The binder covered a helical face of a prefoldin subunit from Heimdallarchaeum, where two stretches of the chain present a mixture of charged, polar and hydrophobic side chains. It was an antibody Fv, and its residues are labelled heavy or light and numbered sequentially along each chain; unlabelled residues belong to the target. Nothing was measured in a laboratory: all structures were computed, and each effect was judged from the predicted interface.

Target sequence: MSSPGKLTPEQEKDVQRYYELRQSLDSIRINIQQYEIMKHDSSNALKVVDELDNSTVIYRSTGPILFQSDVETVKKSLTDELERIEVHLSSLQKREKNILNSLKEIQERLKI

Starting design: VH: EVQLVESGGGVVQPGGSLRLSCAASGFTFSESDFHWVRQAPGKGLEWVSVIYVVGGKTYYADSVKGRFSISRDDSKNSLYLQMNSLRTEDTALYYCAKLIPEDKLIGRPFDEVMDVWGQGTTVTVSS VL: QSVLTQPPSASGTPGQRVTISCSGSSSFSGNYGVNWYQQLPGTAPKLLIYSNNQRPSGVPDRFSGSKSGTSASLAISGLQSEDEADYYCAASDISTPGVFGGGTKLTVL

Predicted complex (target, then binder):
């Protein structure tokens, strides 16, 4: 049994791991938020493009420059982008769940 | 030690096929994403393909789309590139590369960082 | 489609500081990080810098990276003869997982 008022070596290791996992969790949540913003924007753009007839001229922004495109090219690009966003979101969400479980286990050992 | 070793390169005529292999060791293969990257003689690096863990999703450079197929066998810790309808322009040294996990890319979820590369396997397409 | 542009060559003498630039198209801006790979003659590429300015374990601190807007830079201080290599910048965008610059051949004079 450890001395009253002091952490054992195992408890100190758990506190350090808790900090490291909290930092990873914060990073993952920022990354998830970034992908969700992109998903929202691309989904809205796809809804608009889906209602256009194929002869409609579309301009795409690349920051300071607009360039001409077409409905089919833009639909394919947005669809491919949304699929890739979902792959990365699923990966990050799985990692978030695993980190939350690890944090819960450490909290129970440390009664915090 | 994390290690990737490519094999299966060779000499083939235009229109032929080859299957490249990438054997992995020293890490959890089933939790990793991979790229194939090629380098034509005297030229720079060119991305070829990616395979992700989640959903088994694959993506290809336009120059190889419809001709190349990336796959993985987690039970064998192996990555593959099936190359069909080969052209002289496909002549290159082909590398496999492992990606850094996304949770280690703080604030950079969009980055695909190749932290371990194999030594490459040579593909020559000539008549 | 994103394009990364590097000078085809750079040079310096031992002990000097050399920088290699990497300029991206407009899709290069935002949260996409720039990576740098070193390719010594006859060898596979090696990760040198990731996420603009992060050094993997084992890479000397005389290698550094930075990014401002659509422009990134690799700096090599205290140049050594073994730094003679090809250097590639790389980035992803949402439609293309891997984009490489054309590479810079660094010569140590």
């Amino acid at each position: 049994m450890s001395s009253p008022g002091k952490l054992t070596p195992e408890q100190e290791k758990d506190v350090q791991r808790y900090y490291e996992l909290r930092q990873s969790l914060d990073s993952i949540r920022i990354n998830i938020q970034q992908y969700e913003i992109m998903k929202h924007d691309s989904s809205n753009a796809l809804k608009v493009v889906d209602e256009l007839d194929n002869s409609t001229v579309i301009y795409r922004s690349t920051g300071p420059i607009l360039f001409q495109s077409d409905v089919e090219t833009v639909k394919k690009s947005l669809t491919d982008e949304l699929e890739r966003i979902e792959v990365h979101l699923s990966s990050l969400q799985k990692r978030e769940k695993n980190i939350l479980n690890s944090l819960k286990e450490i909290q129970e050992r440390l009664k915090i | 030690e994390v290690q990737l070793v490519e094999s299966g390169g060779g000499v083939v005529q235009p229109g032929g096929s080859l299957r490249l292999s990438c054997a992995a060791s020293g890490f959890t293969f089933s939790e990793s994403d991979f790229h194939w990257v090629r380098q034509a003689p005297g030229k720079g690096l060119e991305w070829v393909s990616v395979i992700y863990v989640v959903g088994g999703k694959t993506y290809y450079a336009d120059s190889v789309k419809g001709r190349f197929s990336i796959s993985r066998d987690d039970s064998k810790n192996s990555l593959y590139l099936q190359m069909n309808s080969l052209r002289t322009e496909d002549t290159a040294l082909y590398y496999c590369a492992k990606l850094i996990p996304e949770d280690k890319l703080i604030g950079r979820p969009f980055d695909e960082v190749m932290d371990v590369w194999g030594q490459g396997t040579t593909v020559t397409v000539s008549s | 489609q994103s394009v990364l542009t590097q000078p085809p060559s750079a040079s310096g003498t031992p002990g000097q500081r050399v920088t290699i630039s990497c300029s991206g198209s407009s899709s290069f801006s935002g949260n996409y990080g720039v990576n740098w790979y070193q390719q010594l003659p006859g060898t596979a590429p090696k990760l040198l810098i990731y996420s603009n300015n992060q050094r993997p374990s084992g890479v000397p601190d005389r290698f550094s990276g930075s990014k401002s807007g659509t422009s990134a830079s690799l700096a090599i201080s205290g140049l050594q003869s073994e730094d003679e290599a090809d250097y590639y910048c790389a980035a992803s965008d949402i439609s293309t997982p891997g984009v490489f610059g054309g590479g810079t051949k660094l010569t140590v004079l």

The first round combined heavy V54E and D103E. Heavy Val54 had rested against Ser90 and Ser91, while heavy Asp103 touched Ile28 and paired with Arg95. The mutations were predicted to boost binding, and the variant became the parent. Heavy Glu54 added a hydrogen bond to Ser90 and a salt bridge to Lys94, and the longer heavy Glu103 packed along Arg95 while keeping its salt bridge. Either acid may have suited this basic patch.

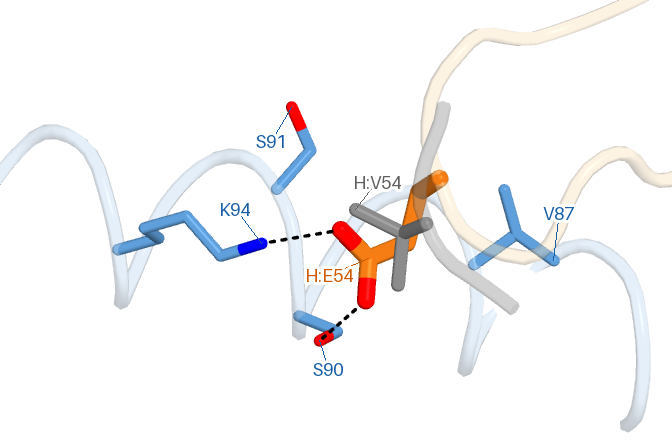
Heavy V54E beside Val87, Ser90, Ser91 and Lys94, with the old side chain gray, the new one orange and target residues blue, as in all close-ups. Here and below, any dashes link polar atoms that lie close in one sampled model; only those that persist from model to model count as bonds in the text.

Light Y32F and T96S altered residues that only grazed Met38 and Arg84, respectively. Predicted binding was essentially unchanged, and the parent was kept. Light Phe32 made no steady contact and light Ser96 remained marginal, suggesting that neither position contributed much.

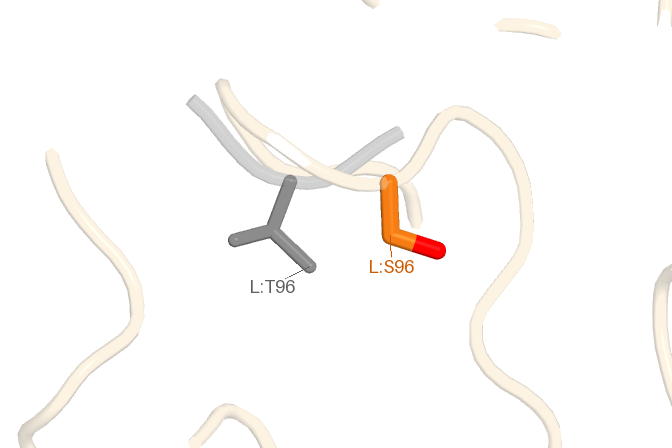
Light T96S, with no target residue near enough to draw.

Next came heavy G55A, at a position without steady contact, and heavy I106G, which removed a side chain lying against Ser27. The modelled interaction got stronger, and both were carried forward. Neither new residue engaged the target appreciably, but heavy Glu102 gained a hydrogen bond to Tyr35 and heavy Phe110 reached His88. A more flexible CDR-H3 loop may have settled better.

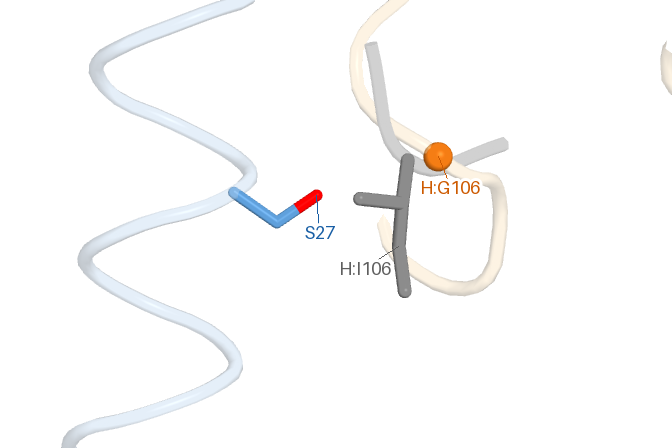
Heavy I106G next to Ser27.

Round four paired the reversions heavy E54V and E103D with heavy E102P. Heavy Glu54 had bonded to Ser90 and Lys94, heavy Glu103 had packed against Ile28 and Arg95, and heavy Glu102 had hydrogen-bonded to Asn31, Tyr35 and His88. The calculation disfavored the variant. Heavy Asp103 paired with Arg95, but heavy Val54 lost the polar links, and heavy Pro102 merely touched Leu92 and Arg95. Proline's inability to replace the glutamate's hydrogen bonds plausibly contributed.

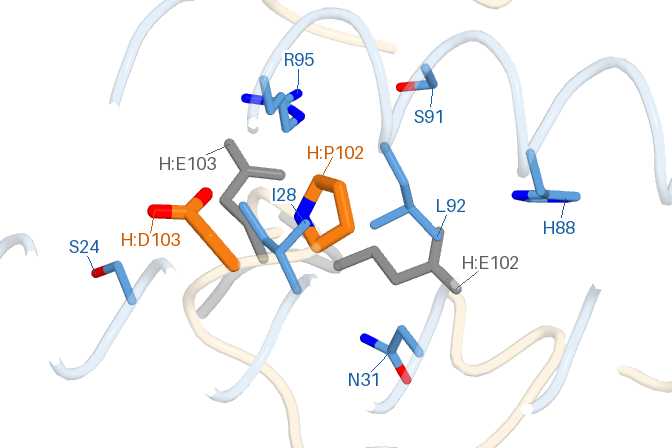
Heavy E102P and E103D among Ser24, Ile28, Asn31, His88, Leu92 and Arg95.

Heavy K57S replaced a lysine that paired with Glu83 and touched Val87, while light T96N changed a residue at the fringe of Arg84. Together they were predicted to diminish binding and were dropped. Heavy Ser57, short and uncharged, retained only Val87, and heavy Glu54 lost its bridge to Lys94. Poorer charge pairing was the likely cost.

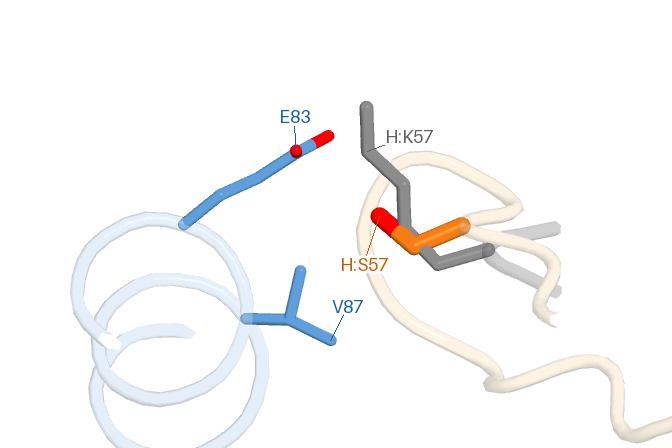
Heavy K57S near Glu83 and Val87.

The sixth round introduced heavy Y52I, heavy G107S and light S26R. Heavy Tyr52 had hydrogen-bonded to Arg84 and lain against Val87 and His88; heavy Gly107 skirted Asn31 and its neighbours, and light Ser26 brushed Thr62 and Gly63. The set was predicted to impair binding severely and was discarded. No reliable pose emerged, so the cause remained open, although isoleucine lacks tyrosine's ring and hydroxyl.

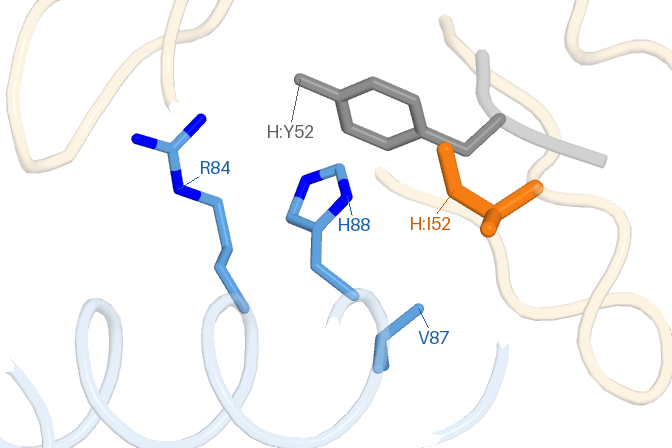
Heavy Y52I with Arg84, Val87 and His88.

Heavy P109F, heavy E112Q and light P97D followed. Heavy Pro109 had sat against Gln34, Tyr35 and Met38, heavy Glu112 had formed a salt bridge with Arg84, and light Pro97 had packed on that arginine. The modelled interaction became much weaker, leaving the parent in place. Heavy Phe109 held only Tyr35, and neutral heavy Gln112 disengaged. Light Asp97 paired with Arg84 instead, but this apparently could not offset the disrupted contacts.

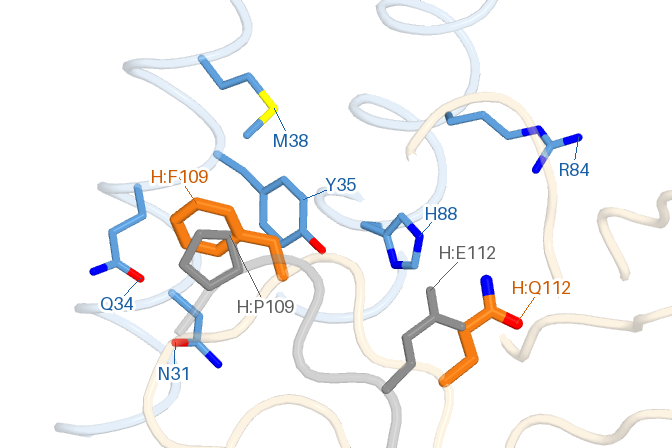
Heavy P109F and E112Q amid Gln34, Tyr35, Met38 and Arg84.

In round eight, heavy D33A and L99P, both without steady target contact, accompanied heavy E54V, which removed the partner of Ser90 and Lys94. The combination was predicted to stabilize the complex and became the parent. Heavy Val54 touched only Ser90, while heavy Glu31 now paired with Arg95 and hydrogen-bonded to Asn98. The other two mutations may have repositioned the loops; in this background, heavy Glu54 was dispensable.

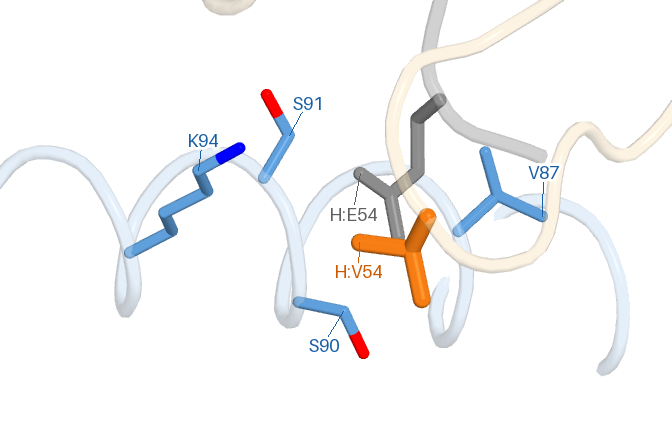
Heavy E54V facing Val87, Ser90, Ser91 and Lys94.

Heavy F110L was then tried with light S29N and I94T. Heavy Phe110 had bridged both helical stretches, touching Tyr35, Met38, Glu81, Arg84, Ile85 and His88. Light Ile94 had lain against Asp80 and Glu81, its backbone bonded to Arg84, whereas light Ser29 had no steady partner. This variant was disfavored by the calculation. Heavy Leu110 kept most of the packing but lost His88, light Thr94 moved to Ser77, and light Asn29 made only glancing contact. The smaller side chains probably filled the site less well.

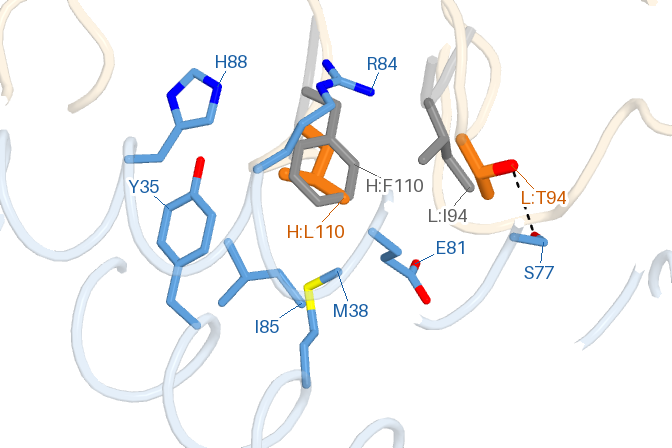
Heavy F110L and light I94T with Tyr35, Met38, Ser77, Glu81, Arg84, Ile85 and His88.

Heavy P109E and F110Y changed the adjacent residues covering Tyr35 and Met38. They were predicted to destabilize the complex greatly and were not retained. Heavy Glu109 lost the proline's packing, and heavy Tyr110 hydrogen-bonded to Glu81 but left His88. Added polarity may have been ill suited to this largely hydrophobic patch.

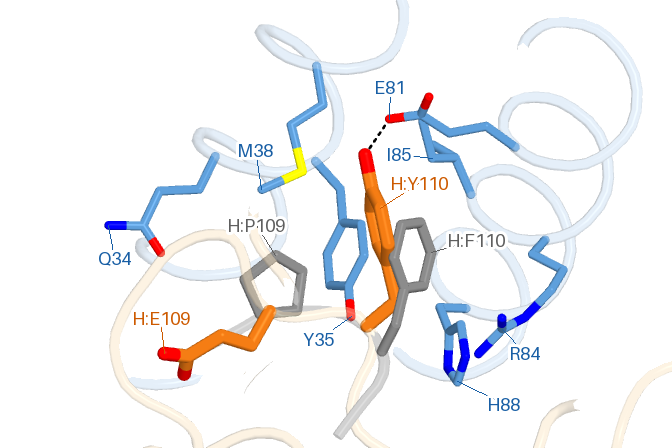
Heavy P109E and F110Y around Tyr35, Met38, Glu81, Ile85 and His88.

Round eleven combined heavy Y59F, E103D and F110Y. Heavy Tyr59 had rested on Arg84, heavy Glu103 had touched Ser27 and Ile28 and paired with Arg95, and heavy Phe110 had spanned the helices. Predicted binding fell sharply, so the parent stood. The pose shifted: heavy Phe59 and Asp103 still contacted Arg84 and Arg95, respectively, but heavy Tyr110 scarcely reached Tyr35. Its extra hydroxyl may have hindered proper seating.

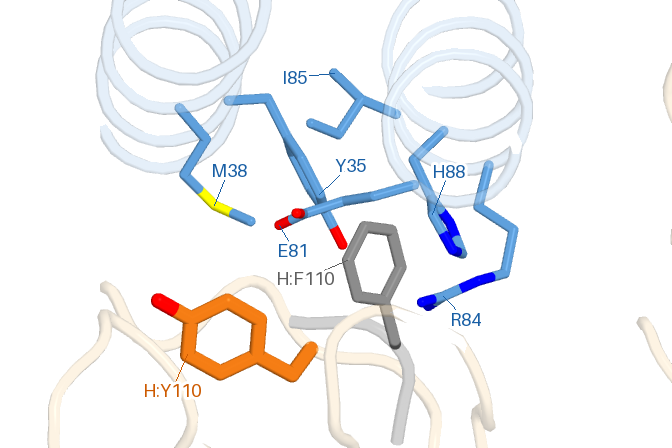
Heavy F110Y with Tyr35, Met38, Glu81, Arg84, Ile85 and His88.

The next mutations were heavy K57R, at the lysine contacting Glu83 and Val87, and heavy P101V and light S92R, at the edges of Arg95 and Arg84, respectively. The calculation strongly disfavored them and gave no dependable pose. Repulsion between light Arg92 and Arg84 was conceivable, but there were no contacts to confirm it.

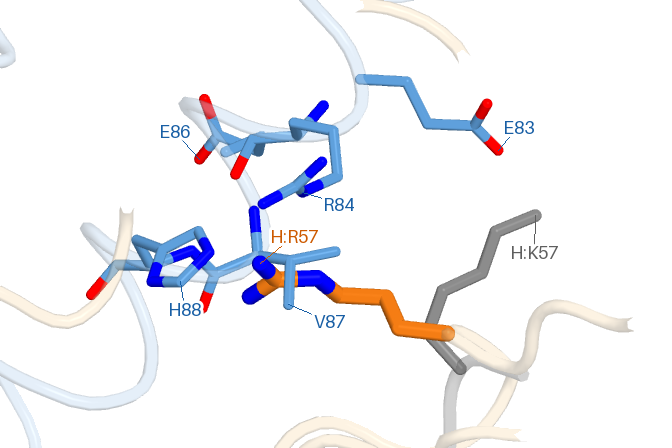
Heavy K57R, laid onto the parent's pose, near Glu83, Arg84 and Val87.

Round thirteen brought heavy V53G, G107S and D111Q. Heavy Val53 had touched Lys94, heavy Gly107 had grazed Asn31 and Gln34, and heavy Asp111 had no steady contact. The trio was predicted to improve binding and was adopted. None of the new residues made firm contact, so the benefit was probably indirect: heavy Val54 regained Ser91, and light Ser92 hydrogen-bonded to Arg84. Heavy G107S, also present in round six, was thus tolerated here.

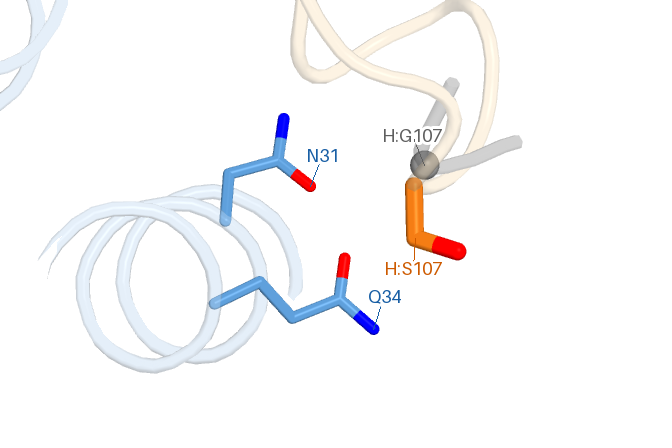
Heavy G107S beside Asn31 and Gln34.

Heavy P101E, heavy F110G and light D93Y replaced, in turn, a proline bordering Arg95, the central phenylalanine, and an aspartate whose backbone bonded to Arg84. The modelled interaction got far weaker, and the variant was set aside. Heavy Glu101 packed against Arg95, but heavy Gly110 kept only a backbone bond to Tyr35. Light Tyr93 disengaged, and Arg84 also lost its links to heavy Glu112 and light Ser92. The missing ring and the unravelled arginine contacts probably both counted.

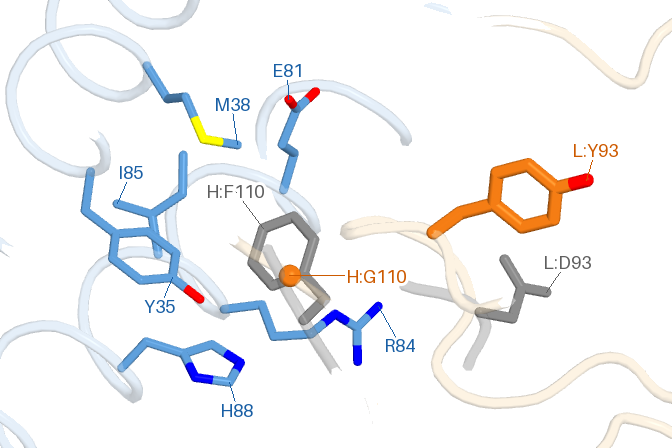
Heavy F110G and light D93Y with Tyr35, Met38, Arg84, Ile85 and His88.

Heavy F110A again changed the bridging phenylalanine, this time with light S29I, at a position without steady contact, and light S92Y, at a hydrogen-bond partner of Arg84. A large loss of binding was predicted, and the parent remained. Heavy Ala110 preserved only the backbone bond to Tyr35, light Tyr92 hardly met Arg84, and light Ile29 stayed unengaged. A methyl group was presumably too small to span the helices.

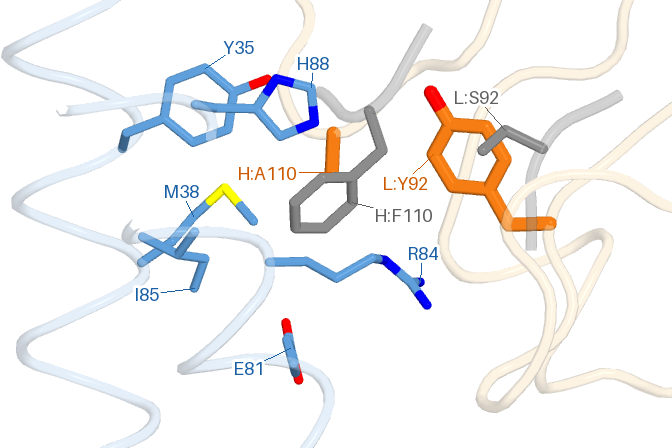
Heavy F110A and light S92Y near Tyr35, Met38, Arg84, Ile85 and His88.

Round sixteen made heavy Y52V, Y59L and E102D. Both tyrosines had contacted Arg84, and heavy Glu102 had hydrogen-bonded to Tyr35 and His88. The mutations were predicted to impair binding greatly and were rejected. Heavy Val52 lost the bond to Arg84, though heavy Leu59 still packed there, and the shorter heavy Asp102 kept His88 but not Tyr35. Lost reach and hydrogen bonding offered a likely explanation.

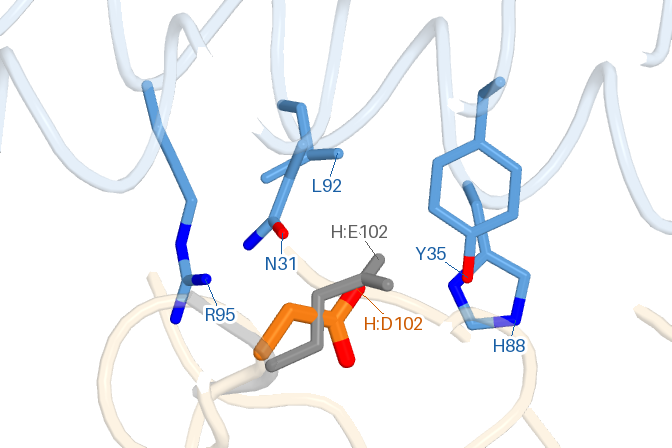
Heavy E102D among Asn31, Tyr35, His88, Leu92 and Arg95.

The best design came from round thirteen and was predicted, with a confidently modelled interface, to bind far better than the start. It carried heavy D33A, V53G, G55A, L99P, D103E, I106G, G107S and D111Q, with the light chain unchanged.

Final design: VH: EVQLVESGGGVVQPGGSLRLSCAASGFTFSESAFHWVRQAPGKGLEWVSVIYGVAGKTYYADSVKGRFSISRDDSKNSLYLQMNSLRTEDTALYYCAKPIPEEKLGSRPFQEVMDVWGQGTTVTVSS VL: QSVLTQPPSASGTPGQRVTISCSGSSSFSGNYGVNWYQQLPGTAPKLLIYSNNQRPSGVPDRFSGSKSGTSASLAISGLQSEDEADYYCAASDISTPGVFGGGTKLTVL

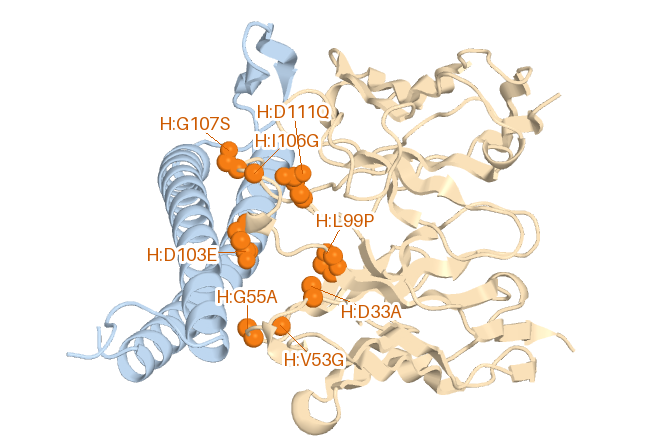
The final complex, with the target pale blue, the binder pale orange and side chains differing from the start as orange spheres.

Because mutations always came in groups, preferences at single positions remained inferences. The predictions favored a hydrophobic centre, with heavy Phe110 spanning Tyr35, Met38, Ile85 and His88, supported by heavy Pro109 and light Ile94. They favored enclosing Arg84 with an acid at heavy 112, tyrosines at heavy 52 and 59, a small hydroxyl at light 92 and backbone bonds from light 93 and 94. Around this centre, they preferred glutamate at heavy 102 for Tyr35 and His88, an acid at heavy 103 for Arg95, and lysine at heavy 57 for Glu83. Loop positions with little direct contact offered room for change. The calculations argued against shrinking heavy Phe110 or giving it a hydroxyl, replacing heavy Pro109 with bulky or charged residues, shortening heavy Glu102, and crowding Arg84 or removing its polar partners.